An arginine juts from a helix of the target, an MPN domain-containing protein from Pseudomonadota, offering a binder both a positive charge to pair with and a long aliphatic stem to lean against. Beside it lies a patch of methionine and leucine side chains with a charged rim.

Target sequence: MDVCRAIGLDKVRRGSDMDESVNGHRRRLRQRFCERGFDGFHDYEVMELLLTYAIPRVDVKPIAKRLLDRFGTLAGVFDANITELSQLQGVGEKAAVFLTLIRQVEVRYLASELPGKNVYDRPEKVKAHLRMVVQGRGMECFGAVFTDQQHRHLATQIMFEGTVDRTAVYPRNLMKRALELDAKGLILFHNHPGGTPYASAEDIELTRRMADACAALEIKILDHFLVAGTEVLSFKENGWY

The starting design, a 76-residue minibinder: SDAEELFDLLPRYVGDRPLSAEALFRFVLGVFGPEFEAMSDEELEEEVRRLRREFARRGHDTSILVAEVRRRARAR

Backbone model:
């Protein structure tokens, strides 16, 4: 309440020729959010508030309900592509773009606190960071997150990209970079652009080989993550090495 | 040349302590193993001999690398 008054969100414009019922409802949604955030909001009401910023002057409740009916959950809506979203009645290009950017902002926010931070304190931030790093890539890529002795983030780098045989990933370049950065820990990662959520035998062998080489220099392989669509799978948790 | 860059970087990491024979062998196998698999026997012998000289010049224990070169020569 006090924040809304301080910044003038409670003011009502007069003389509008718009539907008073629609404007009043939008205003009440904003006021509810200002009071307690999304506490007490149904998912369709969360979607409603979002849509008021992308779709002017119409009642967005039916559109919000259609989005959730079609995609199941808020996450399902935010993970949908622009083509899928634009096929829904009432969702134009601008609204579809707006909905897709919500996920992008979340990923950037979660990843923004990674530099200089302990990678184990916030595992969801590391996973979000890796999704962002490989986002939109149509080819398989391999890389590493480099950490110091306290497991603080030093750098993230894609080392190889393309249709190269996984056994041909050259550990020399990875190790050279680790030494340049004085890294004491590595988190390996790669993606499957097609979304296949399984590590190959070659990926597991590469991880084991890198762990052996790193152990010779007292560098730890902390984990290896596979990014498959929205899934980020830990090799360590799956017992793959 | 790439191997020379790695050799120059190692002191920043291990300081004055040379790698043991076993640590050196595991490092060489882990880092250069895939490249070695692509080499002819002649290329591999030349590269291993070069690596041995570079590591030995820097004080590292190359005894397991030497034994591996000898084992491979006998297998021919």
């Amino acid at each position: 309440m006090d924040v809304c008054r301080a910044i003038g969100l409670d003011k009502v414009r007069r003389g509008s020729d718009m539907d008073e019922s629609v404007n009043g409802h939008r205003r009440r949604l904003r006021q509810r959010f200002c009071e307690r955030g999304f506490d007490g909001f149904h998912d369709y009401e969360v979607m409603e508030l979002l849509l008021t910023y992308a779709i002017p002057r119409v009642d967005v409740k039916p559109i919000a309900k259609r989005l959730l009916d079609r995609f199941g959950t808020l996450a399902g809506v935010f993970d949908a592509n622009i083509t899928e979203l634009s096929q829904l009645q009432g969702v134009g290009e601008k609204a579809a773009v707006f909905l897709t950017l919500i996920r992008q902002v979340e990923v950037r926010y979660l990843a923004s606190e990674l530099p200089g931070k302990n990678v184990y304190d916030r595992p969801e931030k590391v996973k979000a960071h890796l999704r962002m790093v490989v986002q939109g890539r149509g080819m398989e890529c391999f890389g590493a997150v480099f950490t110091d002795q306290q497991h603080r983030h030093l750098a993230t780098q894609i080392m190889f990209e393309g249709t190269v045989d996984r056994t041909a990933v050259y550990p020399r370049n990875l190790m050279k970079r680790a030494l340049e950065l004085d890294a004491k820990g590595l988190i390996l990662f790669h993606n499957h652009p097609g979304g296949t959520p399984y590590a190959s035998a070659e990926d597991i062998e590469l991880t084991r080989r890198m762990a052996d080489a790193c152990a010779a220099l007292e560098i730890k392989i902390l984990d290896h993550f596979l990014v498959a669509g929205t899934e980020v799978l830990s090799f360590k948790e799956n017992g793959w090495y | 040349s790439d191997a020379e860059e790695l050799f120059d970087l190692l002191p920043r990491y291990v300081g004055d302590r040379p790698l043991s024979a076993e640590a050196l062998f595991r490092f060489v196998l882990g880092v250069f193993g895939p490249e070695f698999e692509a080499m002819s026997d002649e290329e591999l012998e030349e590269e291993v001999r070069r690596l041995r000289r570079e590591f030995a010049r820097r004080g590292h224990d190359t005894s397991i690398l030497v034994a591996e070169v000898r084992r491979r020569a006998r297998a021919r």

All structures here are computed, and every verdict on binding is a prediction drawn from a modelled interface, not a measurement.

That arginine is Arg172. At the start, the binder's first helix runs along target Arg172, Met175, Lys176 and Leu179. The loop that follows gathers around target Leu217, and the second helix crosses from target Ala216 back to Arg172. Each round makes replacements in the current lead, the best design so far.

Round 1 is Y13M+R26F. Binder Tyr13, in the loop, lies against target Leu179, Leu217 and their neighbours and hydrogen-bonds to the backbone of Ala183, while binder Arg26, on the second helix, forms a salt bridge with target Asp212. The variant ranks worse, and the model cannot place it reliably. Methionine lacks the hydroxyl and phenylalanine the charge, so either loss could be responsible.

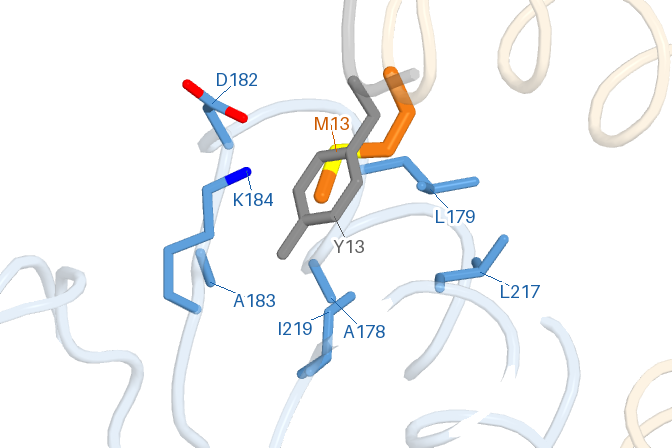
Y13M near target Leu179, Ala183 and Leu217, with the old side chain in gray, the new one in orange and target residues in blue. Each close-up shows one of several predicted models, with close polar atoms joined by dashes; the discussion ignores those that don't recur across predictions.

Round 2 tries L6R in the first helix, where the leucine rests on target Arg172, Met175 and Lys176. Predicted binding is essentially unchanged, and the starting design stays. Arg6 touches Arg172 despite their like charges, but the binder shifts: its Asp2 and Glu5 lose their salt bridges, while Tyr13 reaches target Lys176 and Glu35 reaches target Ala168. The new packing may offset the losses.

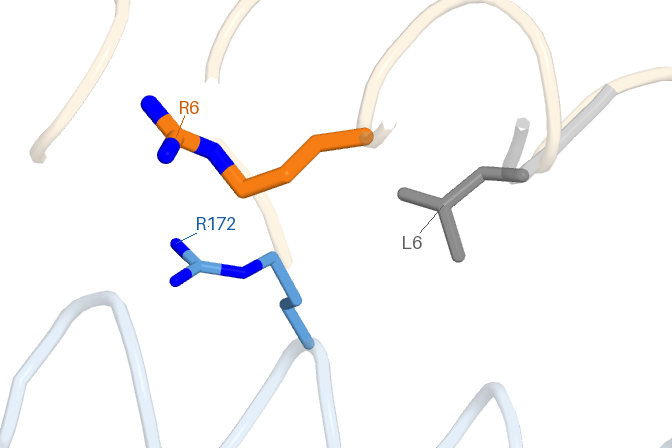
L6R beside target Arg172, with the old binder superimposed on the new pose.

In round 3, E5Q+P34E alters a first-helix glutamate paired with target Lys176 and a second-helix proline lying against target Pro171 and Arg209. It comes out level in the prediction and is not kept. Gln5 hydrogen-bonds to Lys176, Glu34 only grazes the target, and binder Asp2 switches its salt bridge from Arg172 to Lys176. The lysine seems able to trade partners at little cost.

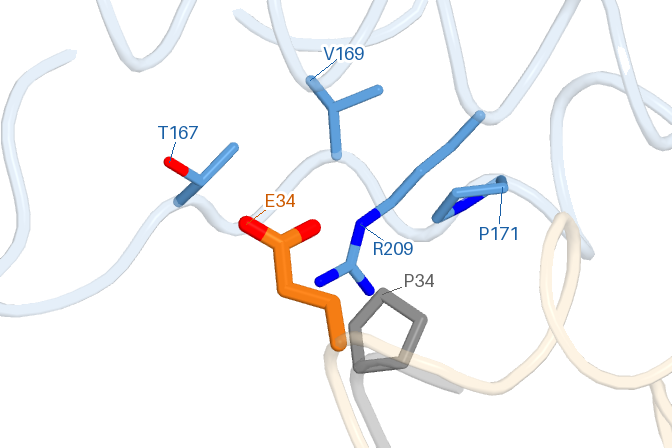
P34E with target Thr167, Val169, Pro171 and Arg209.

Round 4 makes R12L+F27A. Arg12, in the binder's loop, skims target Leu179, Glu180 and Asp182, whereas Phe27 on the second helix sits against target Met175 and Leu217. Predicted binding is reduced, and no convincing pose emerges. Removing the ring probably leaves a hollow over the hydrophobic patch, though its effect cannot be separated from that of R12L.

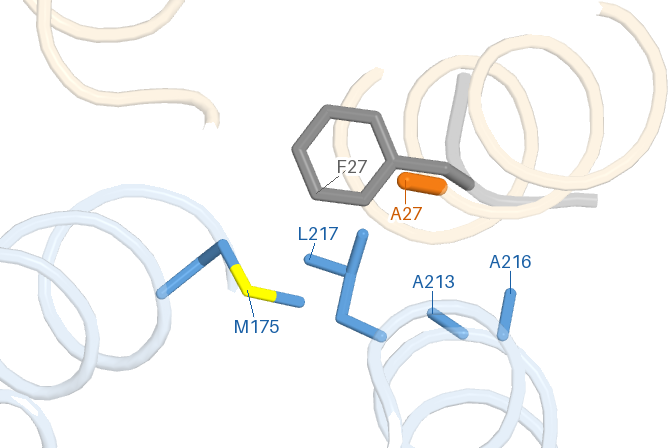
F27A facing target Met175, Ala213, Ala216 and Leu217.

Round 5, L10W+Y13L, changes two loop residues that both touch target Leu217, with Tyr13 also bonding to the target backbone. This design is less likely to bind, by the model, and its placement is uncertain. Tryptophan may be too bulky here, or leucine may be a poor substitute for the tyrosine's ring and hydroxyl.

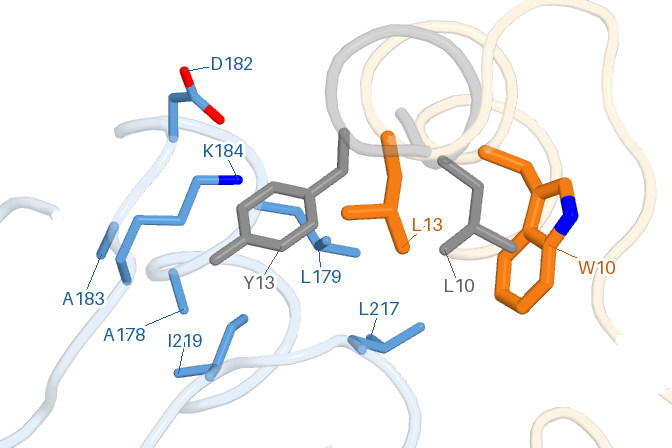
L10W and Y13L near target Leu179, Ala183, Leu217 and Ile219.

Round 6 is L6W+E35W. Binder Leu6 covers target Arg172, Met175 and Lys176, and Glu35, on the binder's second helix, pairs with the charge of Arg172. The variant comes out behind in the prediction, with no dependable pose to inspect. Crowding at position 6 and the loss of the salt bridge are both plausible causes.

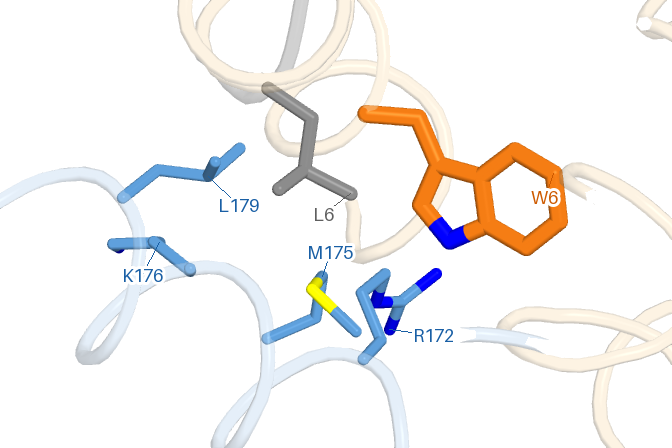
L6W laid onto the earlier design's pose, with target Arg172, Met175, Lys176 and Leu179.

Round 7 tests L29Y, at a second-helix position with no consistent target contact. It ranks better and becomes the current lead. Tyr29 just brushes target Arg209, too little to explain the gain, although a partly polar ring might suit this edge better than leucine does.

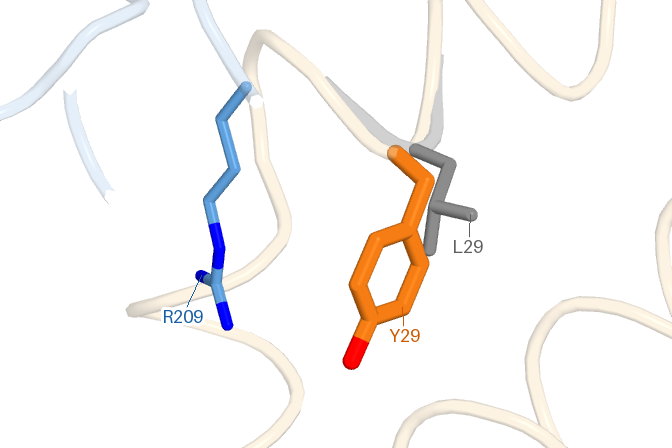
L29Y beside target Arg209.

Round 8 brings D2W+R12Y. Asp2, at the start of the binder's first helix, forms a salt bridge with target Arg172, and binder Arg12 lightly touches target Leu179, Glu180 and Asp182. Predicted binding is sharply reduced, and the model settles on no clear pose. Each replacement puts an aromatic ring where a charge faced its opposite, which may spoil the electrostatic match.

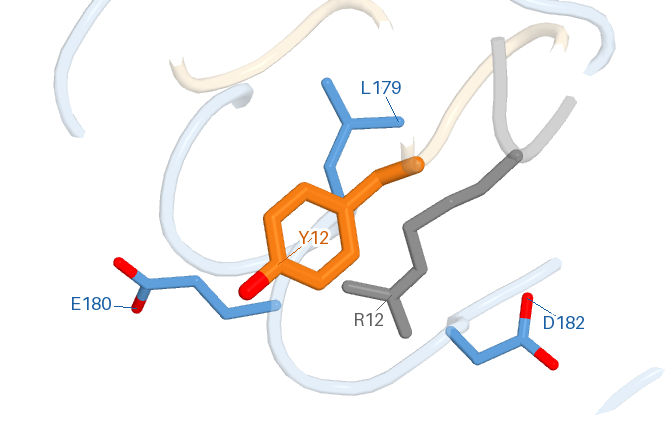
R12Y near target Leu179, Glu180 and Asp182.

Round 9 is G30E alone. This glycine lies on the face of the second helix, in glancing contact with target Pro171, Arg209 and Ala213. The design ranks far worse and cannot be positioned with confidence. In this version of the binder, a glutamate may be hard to fit so close to the target helix and its acidic Asp212.

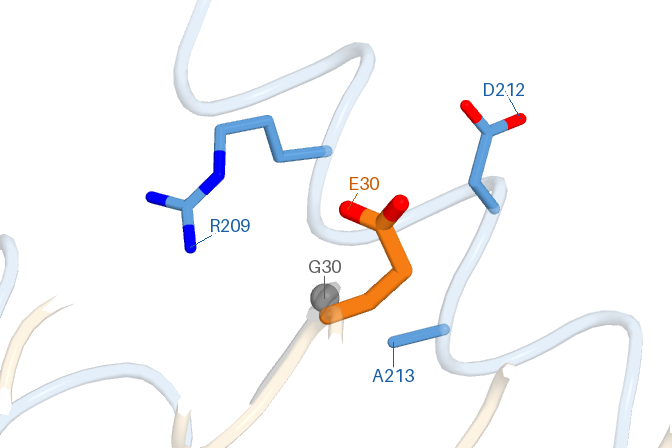
G30E with target Arg209, Asp212 and Ala213.

In round 10, G30Y+E35Q replaces the same glycine along with binder Glu35, which now touches target Tyr170 as well as pairing with Arg172. The model makes this variant less likely to bind and leaves its pose unresolved. The ring may crowd the interface, and neutral glutamine cannot keep the salt bridge.

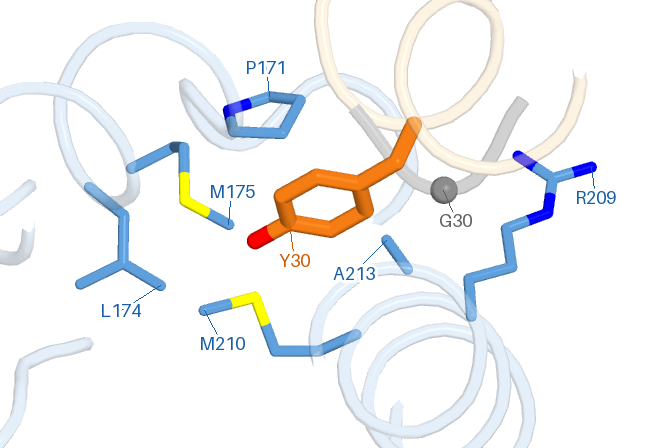
G30Y among target Pro171, Met175, Arg209, Met210 and Ala213.

Round 11 makes A23D+L51M. Ala23, early in the binder's second helix, just reaches target Ala216, and Leu51, in its third helix, has no regular contact. The pair comes out ahead in the prediction, and both replacements are carried forward. Asp23 sits more firmly against Ala216, Met51 stays out of the interface, and binder Asp2 loses its bridge to Arg172. Either the closer fit or a change within the binder could account for the gain.

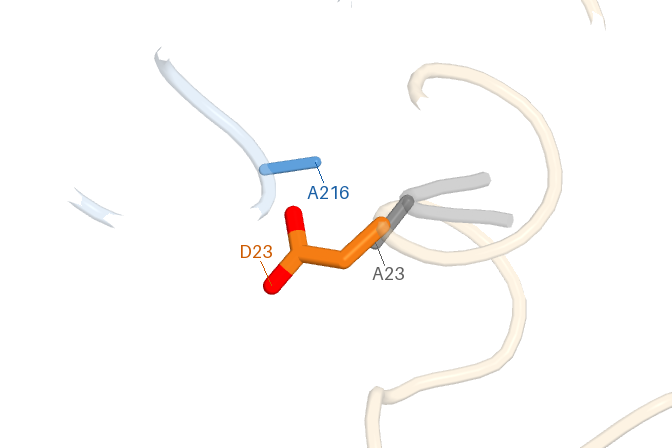
A23D next to target Ala216.

Round 12 tries P34A, where the binder's proline leans on target Arg209. It ranks about the same, so the current lead stands. Ala34 touches target Thr167 instead, and the bridge from binder Asp2 to Arg172 returns. One small edge contact appears to be about as useful as the other.

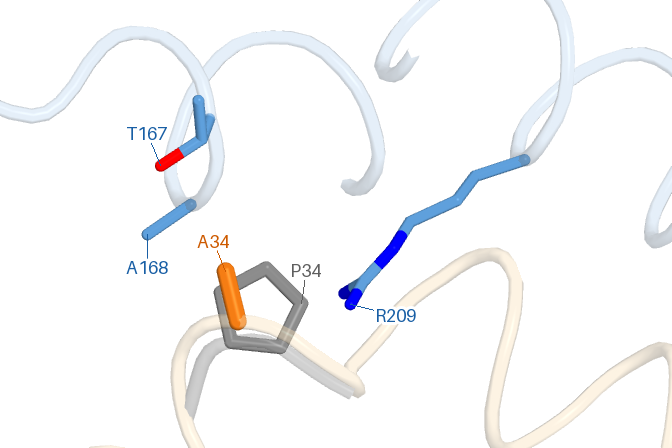
P34A with target Thr167, Ala168 and Arg209.

Round 13 is G30E+F55L. Binder Gly30 still grazes target Pro171, Arg209 and Ala213, while Phe55, in the binder's third helix, makes no lasting target contact. Predicted binding is greatly improved, and this becomes the current lead. Glu30 forms a salt bridge with target Arg208 and lies along Arg209, Ala213 and the like-charged Asp212. Binder Val14 gains target Leu217 and Glu218, and Phe27 gains Ala213, while binder Tyr13 and Val31 give up some packing.

Since G30E alone does badly in round 9, the new bridge is unlikely to be the whole explanation. Leu55 remains outside the interface, but it may, perhaps with the round 11 replacements, change how the helices settle.

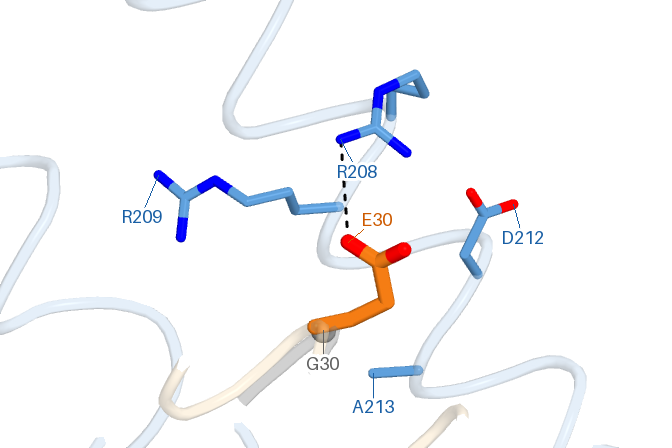
G30E with target Arg208, Arg209, Asp212 and Ala213.

Round 14 tests L19Y+R26K. Leu19, in the binder's loop, rests on target Leu217, and binder Arg26 by now only skims target Asp212. The variant falls far behind in the prediction, with no trustworthy pose. Lysine keeps the charge, so a tyrosine too large for the space by Leu217 is the likelier cause, though neither replacement is tested alone.

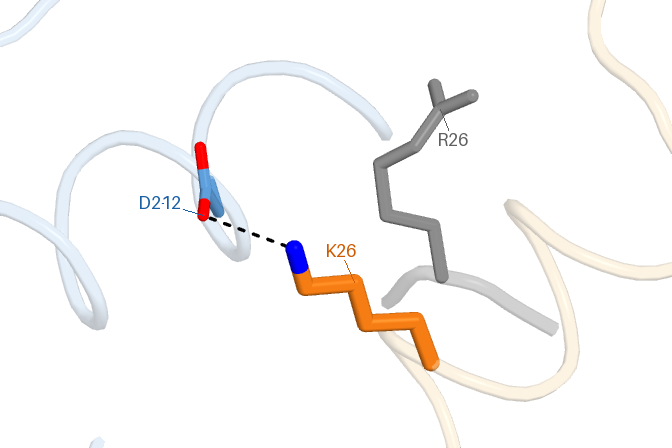
R26K opposite target Asp212.

Round 15, P11V+L19I, changes that same leucine on target Leu217 and a loop proline that brushes target Leu179 and Leu217. The result is much less likely to bind, by the model. Val11 makes no stable contact, and Ile19 only grazes target Ala216 and Leu217. Binder Val14 loses its packing and Glu30 its salt bridge, although Tyr13 recovers earlier contacts. Losing the proline's rigidity, or adding side chains that branch near the backbone, may reshape the loop.

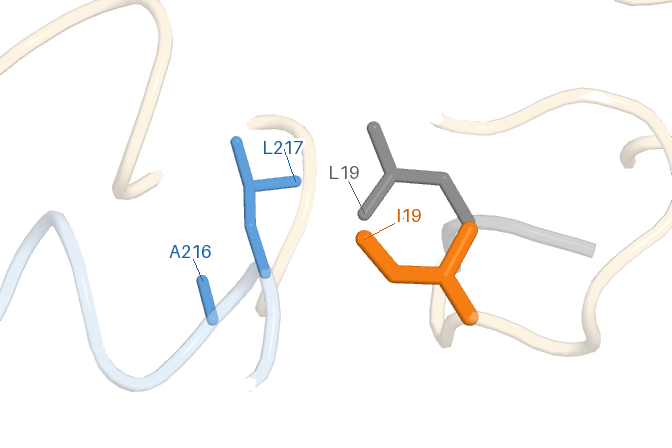
L19I by target Ala216 and Leu217.

Round 16 makes V14T+E30G. Val14, in the binder's loop, lies against target Leu217 and Glu218, and binder Glu30 pairs with target Arg208. Predicted binding is about unchanged, and the current lead stays. Thr14 and Gly30 touch the target only lightly, but binder Arg12 now pairs with target Asp182, and Tyr13 meets target Leu179 and hydrogen-bonds to the backbone of Ala178. These gains may compensate, and Glu30 looks dispensable.

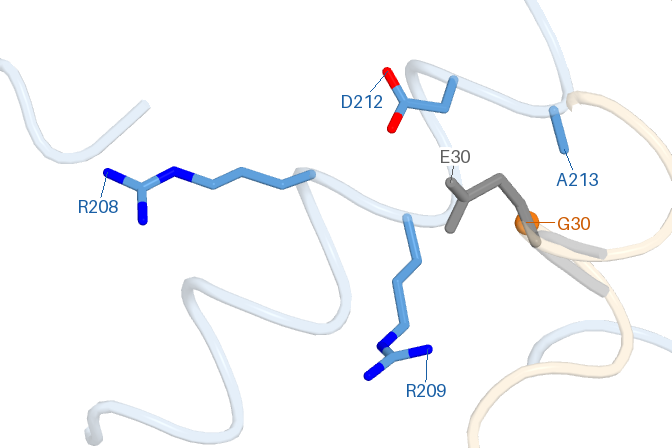
E30G with target Arg208, Arg209, Asp212 and Ala213.

In round 17, E30G+P34A removes the glutamate paired with target Arg208 together with the proline resting on target Arg209. The design ranks better and takes over as the current lead. Gly30 and Ala34 make only light contacts, but binder Val31 regains target Met175 and binder Glu37 forms a salt bridge with Arg209. Small side chains may let the second helix seat more comfortably. This sequence differs from the round 12 variant only by F55L, which points to a real contribution from Leu55 that direct contacts do not explain.

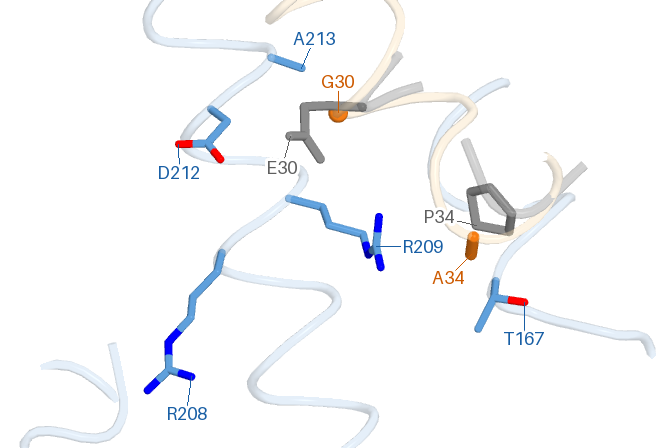
E30G and P34A with target Thr167, Arg208, Arg209, Asp212 and Ala213.

Round 18 is D2Y+E35T. Binder Asp2 now only brushes target Arg172, whereas Glu35 holds a salt bridge to it and touches target Ala168. The variant ranks far worse. Tyr2 remains marginal, and Thr35 scarcely reaches Ala168. Binder Glu5 leaves target Lys176 for Arg172, and Leu6 comes off target Met175 and Lys176. Possibly the arginine, deprived of Glu35, draws the first helix out of place, though D2Y may share the blame.

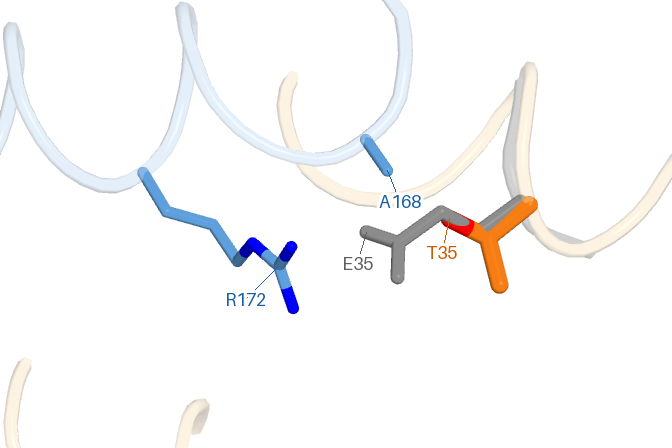
E35T with target Ala168 and Arg172.

The best design overall is the one from round 17, carrying A23D+L29Y+P34A+L51M+F55L. It ranks far better than the start, and its interface is modelled with confidence.

Its sequence: SDAEELFDLLPRYVGDRPLSAEDLFRFVYGVFGAEFEAMSDEELEEEVRRMRRELARRGHDTSILVAEVRRRARAR

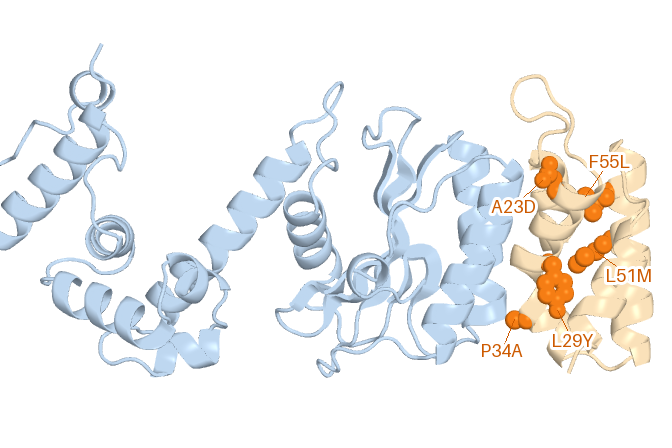
The whole final complex, with the target in pale blue, the binder in pale orange and the side chains that differ from the start as orange spheres.

The predictions favor a hydrophobic centre with matched charges around it. Binder Leu6, Phe27 and Val31 cover target Met175, and binder Leu9 covers target Leu179. Binder Leu10, Val14 and Leu19 join Phe27 around target Leu217. Target Arg172 takes binder Val31 and Phe32 along its side and Glu35 at its charge, and every variant lacking that glutamate ranks lower, though each also carries a second replacement. At the rim, binder Glu5, Arg17 and Glu37 pair with target Lys176, Glu218 and Arg209, respectively, and binder Asp23 rests on target Ala216.

The model also prefers small residues at binder positions 30 and 34 when leucine occupies position 55, and it accepts glutamate at 30 only in some backgrounds. Judging mostly from paired replacements, the changes to avoid are shrinking Phe27, neutralizing Glu35, replacing Tyr13, disturbing the loop at Pro11 and Leu19, and putting large aromatic rings where the binder's leucines already fit the target.